# Reshaping a nanobody against a small zinc finger protein

Target, a small CPxCG-related zinc finger protein from Haladaptatus pallidirubidus: MTCPDCGEERLSFVVPSELREDVPGEPISVLLCPHCLQLEPVEDPNTEFTDFTTLSDALPKDEDTAAAMALAAALLSSLALHRQHIDALLDRVEAAGVDPLLVLDRLADDPELEPNFDIESRRRQLLQLRE

Starting nanobody: QVQLVESGGGLVQPGGSLRLSCAASGFTVSDADMAWFRQAPGKEREGVSWLFPEGNIITYVDSVKDRFTISRHNANNTVYLQMNMLKPEDTAIYYCAAEVHYKRGGRPRTDSYWGQGTQVTVSS

A model of the two together, with the target as the first chain:
Amino acid sequence: MTCPDCGEERLSFVVPSELREDVPGEPISVLLCPHCLQLEPVEDPNTEFTDFTTLSDALPKDEDTAAAMALAAALLSSLALHRQHIDALLDRVEAAGVDPLLVLDRLADDPELEPNFDIESRRRQLLQLRE
Amino acid sequence: QVQLVESGGGLVQPGGSLRLSCAASGFTVSDADMAWFRQAPGKEREGVSWLFPEGNIITYVDSVKDRFTISRHNANNTVYLQMNMLKPEDTAIYYCAAEVHYKRGGRPRTDSYWGQGTQVTVSS
Repeated sequence: MTCPDCGEERLSFVVPSELREDVPGEPISVLLCPHCLQLEPVEDPNTEFTDFTTLSDALPKDEDTAAAMALAAALLSSLALHRQHIDALLDRVEAAGVDPLLVLDRLADDPELEPNFDIESRRRQLLQLRE
Repeated sequence: QVQLVESGGGLVQPGGSLRLSCAASGFTVSDADMAWFRQAPGKEREGVSWLFPEGNIITYVDSVKDRFTISRHNANNTVYLQMNMLKPEDTAIYYCAAEVHYKRGGRPRTDSYWGQGTQVTVSS
């Protein structure tokens, strides 16, 4: 499935059941662009599912923590609209002992990522909103 | 100066209809993520309807599917929420929200904005 924003091939991921409520539409799976982090919920993924840890080496090694962090990062393009979803996902990342702002710094330095939002601006907003 | 101004709220009987308007200035609505949120008495603010320009994605919370329709009129720079078959549980303050995306130096940027809200009351 080609990304409508950047033309790269999107990947299909299963949303862990404990995180489903924190993604708009509560989908079983999502299409996520590994280049720009464009996120689309889907009902009928007919492709092989990928592990969220494969999206970037910057993500946590634990698969469920990587899922929470990757989903939160993808939602940041709409922070005002999805603040409650993002907060819940980041709380899970923090509960696993991972600093989500540090992960965002690493994602911003990943040469294979060009997010469709200003990741540095969103990082600053998150710092302010979560203090 | 970005501004969102909601209008069209009011008192209506169950089964009735209302059309909310969100007039935008300072940005082009076709370039922004637009949403309607609502906050009912005693409840947290919840998203109601969304319009994402990329992919032409329009979505709704389940409780309003098939009753509410979000639309965009580019000539007037306005977003609408048509609300049909209104129920008492739709009573809330309705807010227009925007995530405005810009390019600056070839890099994407995003800001968010909220209107002041318009009251919708569904009561016999």

The target's site spans helical residues (Ser77, Leu81, His82, Gln84, His85), a strand (Glu40 to Val42) and loops (Asp5, Pro24 to Glu26, Glu43, Ser78 to Ala80, Glu114 to Phe117). All structures and binding outcomes here are computed, not measured.

Numbering is sequential along each chain, without an antibody scheme. Replaced residues are the nanobody's, and the residues they touch are the target's. Each round modifies the parent, the best design so far.

## Round 1: Ala97Met, Glu99Leu, Arg109Asn

Q: The starting design has no reliable pose, so these CDR3 residues have no known partners. Is it predicted to bind worse after these replacements?

A: Yes, worse. The pose remains uncertain, so contacts offer no explanation.

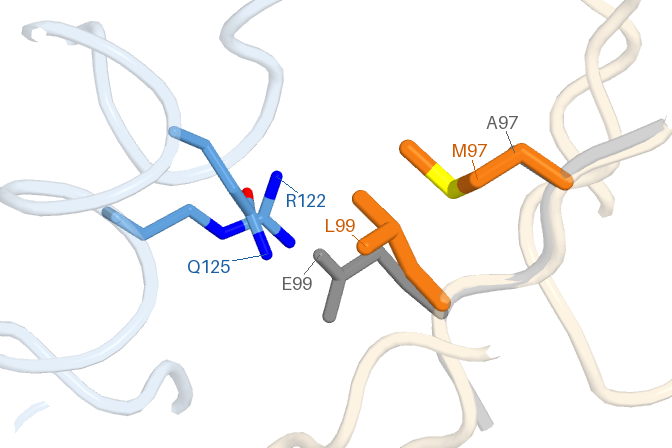
Ala97Met and Glu99Leu with target Arg122 and Gln125, showing old side chains gray, new ones orange and target residues blue. Each close-up shows one of several predicted models, with close polar atoms joined by dashes; only those that persist from model to model count as bonds in the text.

## Round 2: Thr110Pro

Q: CDR3's Thr110 likewise has no known partner. Does proline leave predicted binding better or worse than the parent's?

A: Worse. Proline restricts the backbone, but without a dependable pose the cause is unclear.

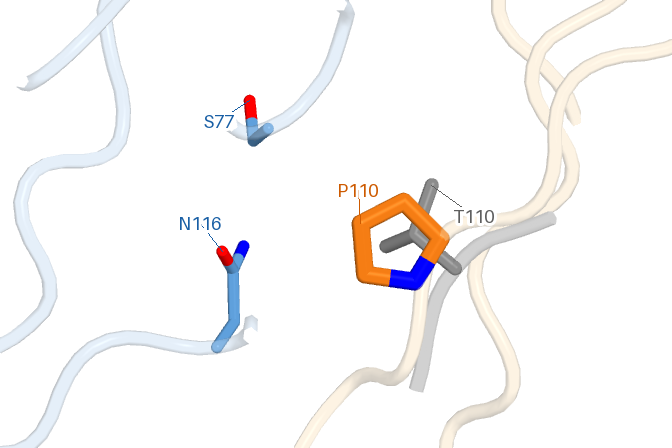
Thr110Pro with target Ser77 and Asn116.

## Round 3: Asp33Glu

Q: CDR1's Asp33 has no established contacts. Would you expect glutamate to make a better or worse binder?

A: Neither; predicted binding stays comparable. The longer acid yields no settled pose, and the parent stays.

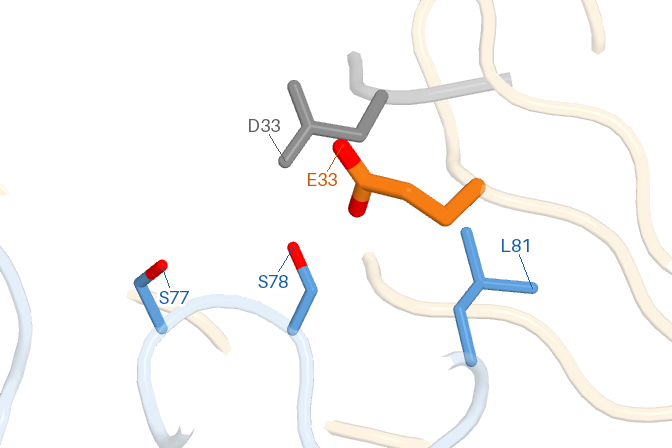
Asp33Glu with target Ser77, Ser78 and Leu81.

## Round 4: Asp33Glu, Glu54Thr, Thr110Pro

Q: These CDR1, CDR2 and CDR3 positions have no assigned partners. Is predicted binding worse with all three replaced?

A: No, it is better, and this becomes the parent. A pose emerges: Glu33 lies against target Leu81 and His82, hydrogen-bonding to the latter, Thr54 hydrogen-bonds to Glu40, and Pro110 meets Asn116. Removing an acid near Glu40 may relieve repulsion, but Glu54Thr is never tested alone, so the credit is shared.

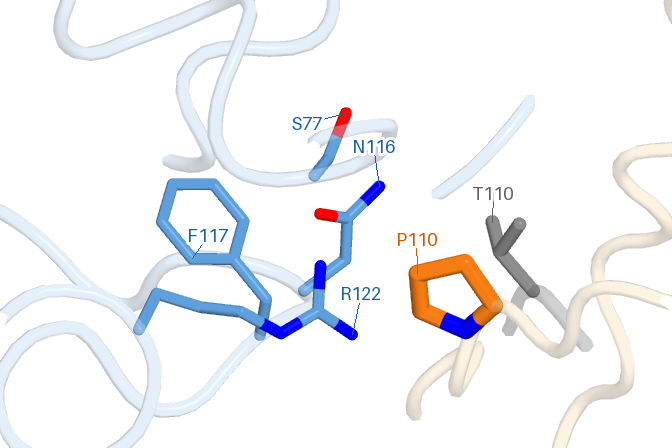
Thr110Pro with target Ser77, Asn116, Phe117 and Arg122.

## Round 5: Ala98Pro

Q: CDR3's Ala98 grazes target Leu81. Does proline leave predicted binding better or worse?

A: Much worse, with no reliable pose. Proline may distort the backbone at the base of CDR3.

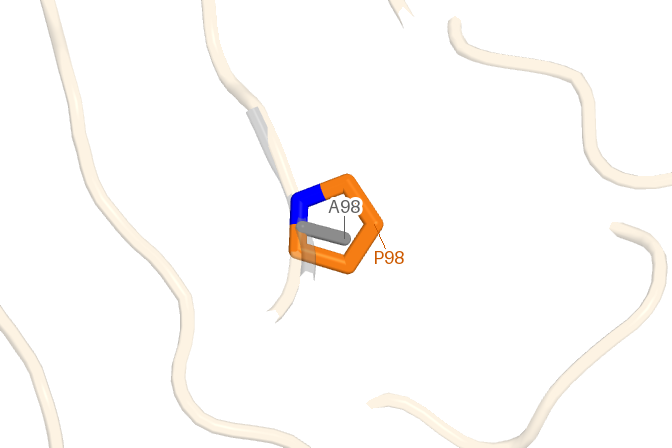
Ala98Pro, with no target residue close enough to draw.

## Round 6: Pro108Thr

Q: CDR3's Pro108 rests on target Asp5. Would you expect threonine to make a better or worse binder?

A: A better one in the model, and the new parent. Thr108 keeps the contact and adds a hydrogen bond to Asp5, which proline cannot donate. The nanobody's Asp62 also no longer crowds the like-charged target Glu26. Both changes plausibly help.

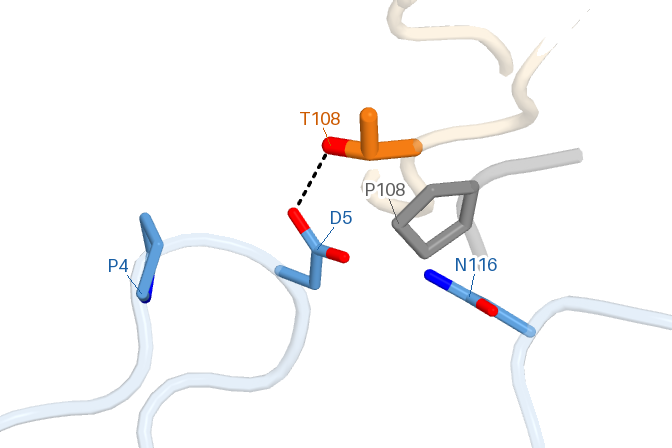
Pro108Thr with target Pro4, Asp5 and Asn116.

## Round 7: Ile57Ala, Thr59Gln, Ala98Leu

Q: In CDR2, Ile57 contacts target Gly25 and Glu43, and Thr59 contacts Gly25 and Glu26; Ala98 brushes Leu81. Is predicted binding worse after these replacements?

A: Yes, far worse, and the pose becomes uncertain. Lost packing at 57 or crowding at 59 or 98 could be responsible.

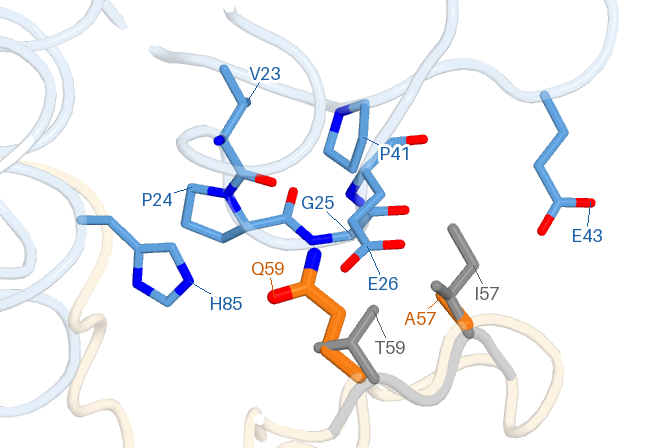
Ile57Ala and Thr59Gln with target Pro24 to Glu26, Pro41 and Glu43.

## Round 8: Glu99Thr

Q: CDR3's Glu99 touches and hydrogen-bonds to target Ser78. Does threonine leave predicted binding better or worse?

A: Neither; it looks about equal, so the parent stays. Thr99 preserves both interactions, suggesting that charge is dispensable here, although the nanobody's Glu33 loses its packing against Leu81 and His82.

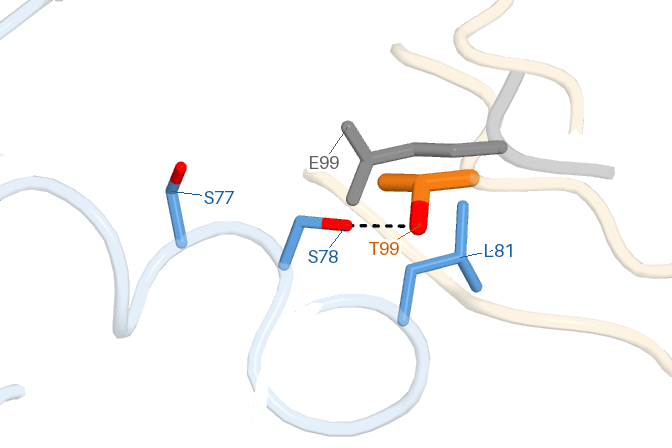
Glu99Thr with target Ser77, Ser78 and Leu81.

## Round 9: Phe52Ile

Q: CDR2's Phe52 sits against target Pro24, Gly25 and His82. Would you expect isoleucine to make a better or worse binder?

A: A much worse one in the model, lacking a dependable pose. A branched side chain probably cannot cover this surface as the flat ring does.

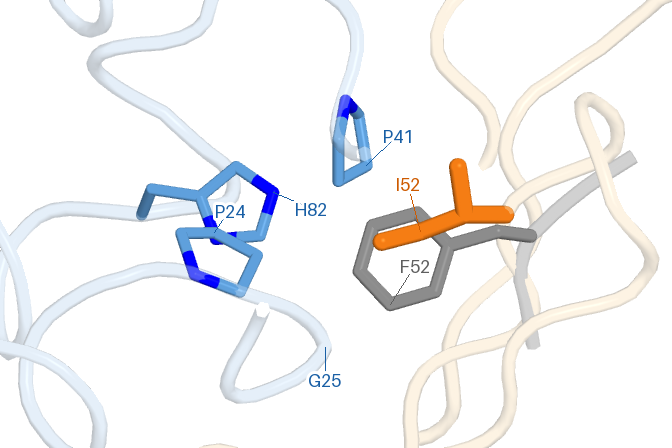
Phe52Ile with target Pro24, Gly25, Pro41 and His82.

## Round 10: Trp50Gln

Q: CDR2's Trp50 hydrogen-bonds to the target's Leu81 backbone and leans on His82, Gln84 and His85. Is predicted binding worse with glutamine?

A: Yes, far worse, and no clear pose remains. Glutamine can donate a hydrogen bond, but probably cannot replace the indole's broad contact with the helix.

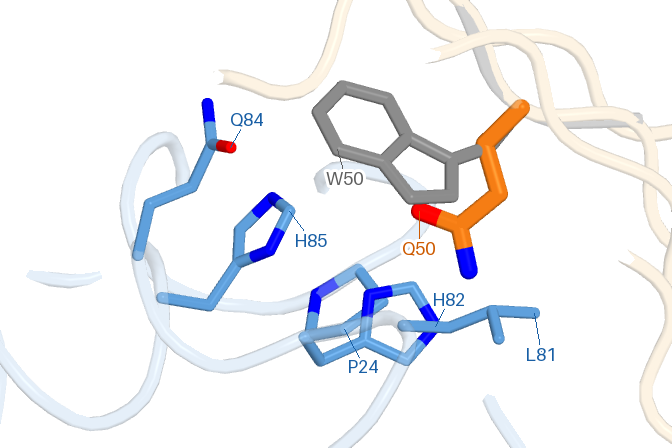
Trp50Gln with target Pro24, Leu81, His82, Gln84 and His85.

## Round 11: Ile57Val, Gly106Arg, Arg107Ser

Q: Ile57 contacts target Gly25 and Glu43. In CDR3, Gly106 skims Asp5, while Arg107 forms a salt bridge with Glu114 and a hydrogen bond to Pro115's backbone. Do these replacements leave predicted binding better or worse?

A: Much worse. The nanobody shifts, none of the new residues holds a contact, and its Glu33 leaves Leu81 and His82. Losing the salt bridge may contribute, and Arg106 supplies no substitute.

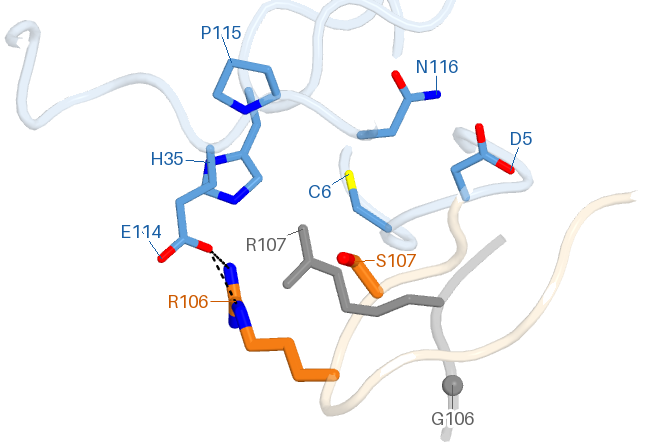
Gly106Arg and Arg107Ser with target Asp5 and Glu114 to Asn116.

## Round 12: Ser112Glu

Q: CDR3's Ser112 only just reaches target Ala80 and Leu81. Would you expect glutamate to make a better or worse binder?

A: A better one in the model, and it is carried forward. Glu112 nestles against Ser78 and Ala80 and hydrogen-bonds to the backbone of Leu79, Ala80 and Leu81. Its carboxylate likely caps exposed amides where a helix begins. The nanobody also gains hydrogen bonds from Glu99 to Ser77 and His101 to Asp5, though its Glu44 loses a salt bridge to Arg83.

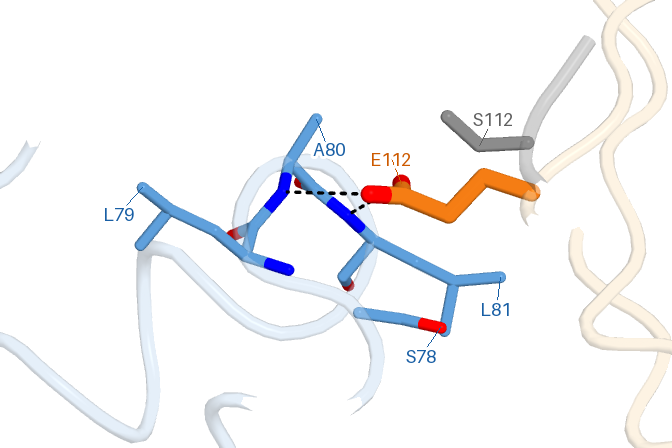
Ser112Glu with target Ser78 to Leu81.

## Round 13: Thr59Asn, Glu99Asp, Pro110Gln

Q: Thr59 hydrogen-bonds to the target's Gly25 backbone, Glu99 bonds to Ser77 and Ser78, and Pro110 rests on Ser77 and Asn116. Is predicted binding worse after these replacements?

A: Yes, far worse, without a trustworthy pose. Altered hydrogen-bond geometry or a looser CDR3 might explain it, but the effects cannot be separated.

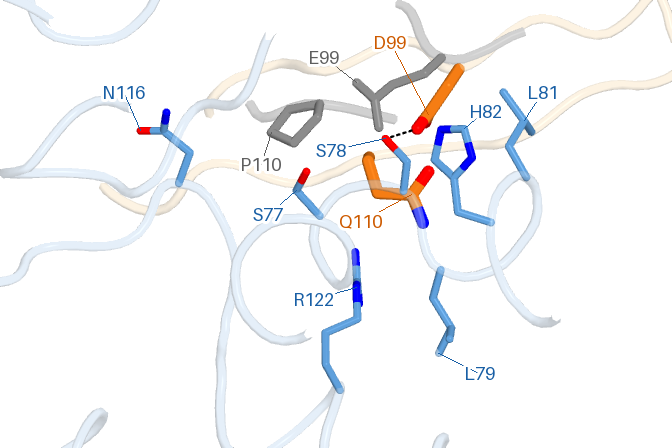
Glu99Asp and Pro110Gln with target Ser77, Ser78 and Asn116.

## Round 14: Glu33Gln, Ala35Gly, Pro110Arg

Q: Glu33 engages target Leu81 and His82, nearby Ala35 brushes Leu81, and Pro110 meets Ser77 and Asn116. Do these replacements leave predicted binding better or worse?

A: Much worse. The pose moves, Gln33 merely grazes Gln38, Gly35 holds no contact, and the nanobody's Trp50 loses its bond to Leu81. Arg110 gains a salt bridge to Asp5, apparently too little compensation.

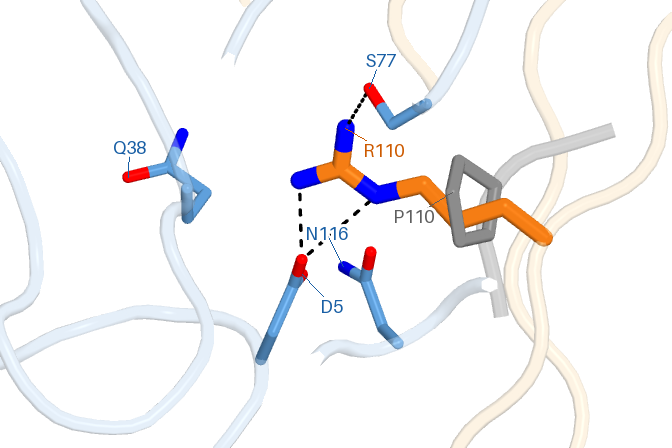
Pro110Arg with target Asp5, Gln38, Ser77 and Asn116.

## Round 15: Phe52Trp, Thr59His, Pro110His

Q: Phe52 now lies on target Pro24 and Pro41, Thr59 engages Gly25 and Glu26, and Pro110 meets Ser77 and Asn116. Would you expect these larger rings to make a better or worse binder?

A: A far worse one in the model. Trp52 adds contact with His82 and His59 with Pro24, but His110 scarcely reaches its partners, and the nanobody's Glu99 and His101 lose their bonds to Ser77 and Asp5. The added bulk may unsettle CDR3's fit.

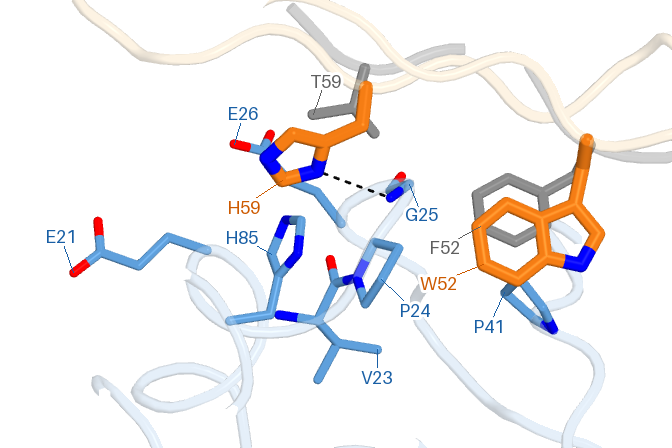
Phe52Trp and Thr59His with target Pro24 to Glu26, Pro41 and His85.

## Round 16: Glu33Asp, Gly55Arg, Glu112Asp

Q: Glu33 hydrogen-bonds to target His82, CDR2's Gly55 has no stable partner, and Glu112 grips the backbone of Leu79 to Leu81. Is predicted binding worse after these replacements?

A: Yes, far worse, with the pose unresolved. The shorter acids may fall short of their partners, though Arg55 could also interfere.

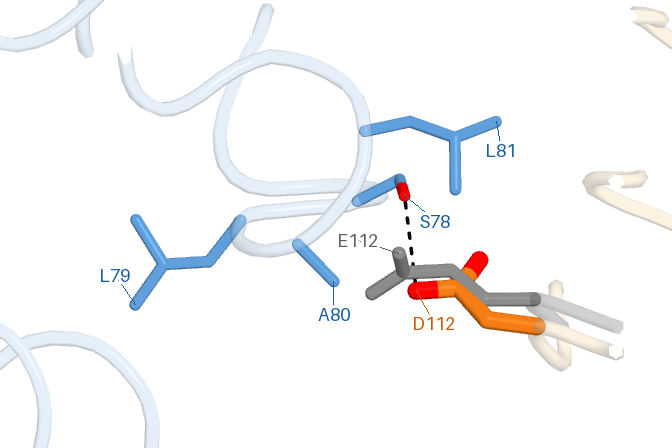
Glu112Asp with target Ser78 to Leu81.

## Round 17: Glu33Asp, Glu99Asp, Thr108Pro

Q: Glu33 bonds to target His82 and Glu99 to Ser77 and Ser78, while Thr108 touches Asp5 and bonds through its backbone to Asn116. Do these replacements leave predicted binding better or worse?

A: Worse. The nanobody repositions, Asp33 and Pro108 hold no contacts, and Asp99 only skims Ser77, Ser78 and Leu81. Shortening the acids and undoing round 6 may each contribute.

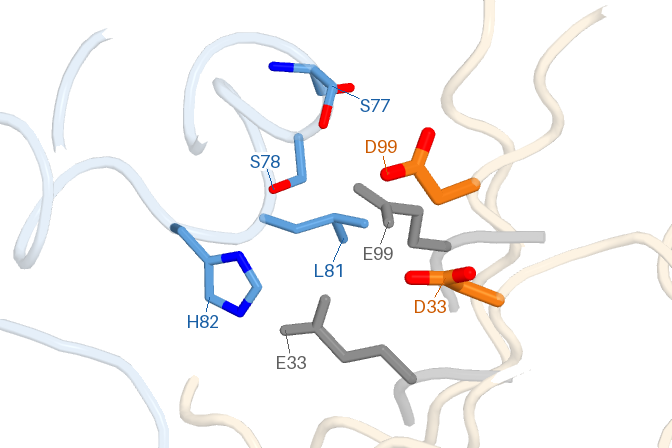
Glu33Asp and Glu99Asp with target Ser77, Ser78, Leu81 and His82.

## Round 18: Tyr102His

Q: CDR3's Tyr102 makes no lasting contact with the target. Would you expect histidine to make a better or worse binder?

A: A better one in the model, and it is kept. His102 has no steady partner either, so contacts do not explain the gain.

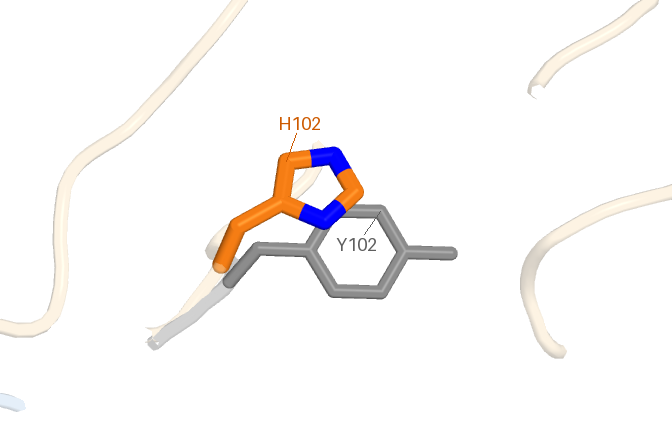
Tyr102His, with no target residue close enough to draw.

## The best design overall

Round 18's design carries Asp33Glu, Glu54Thr, Tyr102His, Pro108Thr, Thr110Pro and Ser112Glu. It has a confidently modelled interface and is predicted to bind far better than the start.

Its sequence: QVQLVESGGGLVQPGGSLRLSCAASGFTVSDAEMAWFRQAPGKEREGVSWLFPTGNIITYVDSVKDRFTISRHNANNTVYLQMNMLKPEDTAIYYCAAEVHHKRGGRTRPDEYWGQGTQVTVSS

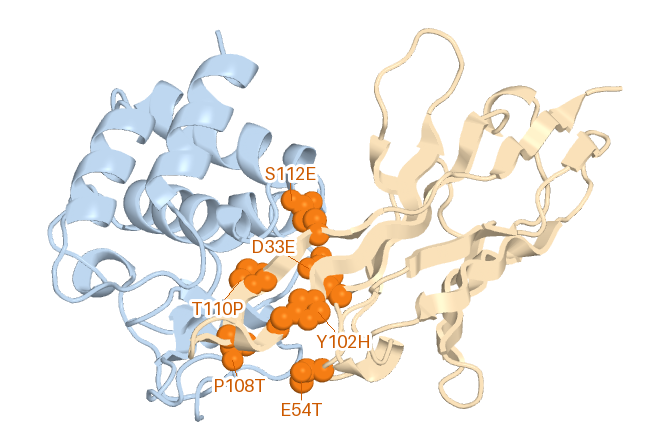
The final complex, with the target pale blue, the nanobody pale orange and side chains that differ from the start as orange spheres.

## What this target wants

Around the target's Ser77 to His85, the predictions favor nanobody Glu112 to meet the exposed backbone, Trp50 against the helix and Glu33 reaching His82. Position 99 suits a hydrogen-bonding partner for Ser78, either glutamate or, in the one parent tested, threonine. Framework Phe37 and Trp114 cover target Leu81 and Ala80.

Across the target's Pro24 to Glu26 and Glu40 to Glu43, the favored CDR2 offers flat Phe52 and hydrophobic Ile57 for packing, with Thr54 and Thr59 for hydrogen bonds. In CDR3, Arg107 pairs with target Glu114, His101 and Thr108 meet Asp5, and Pro110 rests on Ser77 and Asn116, although that proline is unhelpful alone in the starting design. His102 is preferred for unclear reasons.

The predictions argue against Trp50Gln, Phe52Ile and Ala98Pro, each tested singly. Shortening the interface glutamates, trimming Ile57 and replacing Thr59, Arg107 or Pro110 also look unfavorable, but that evidence comes from combined replacements and is less certain.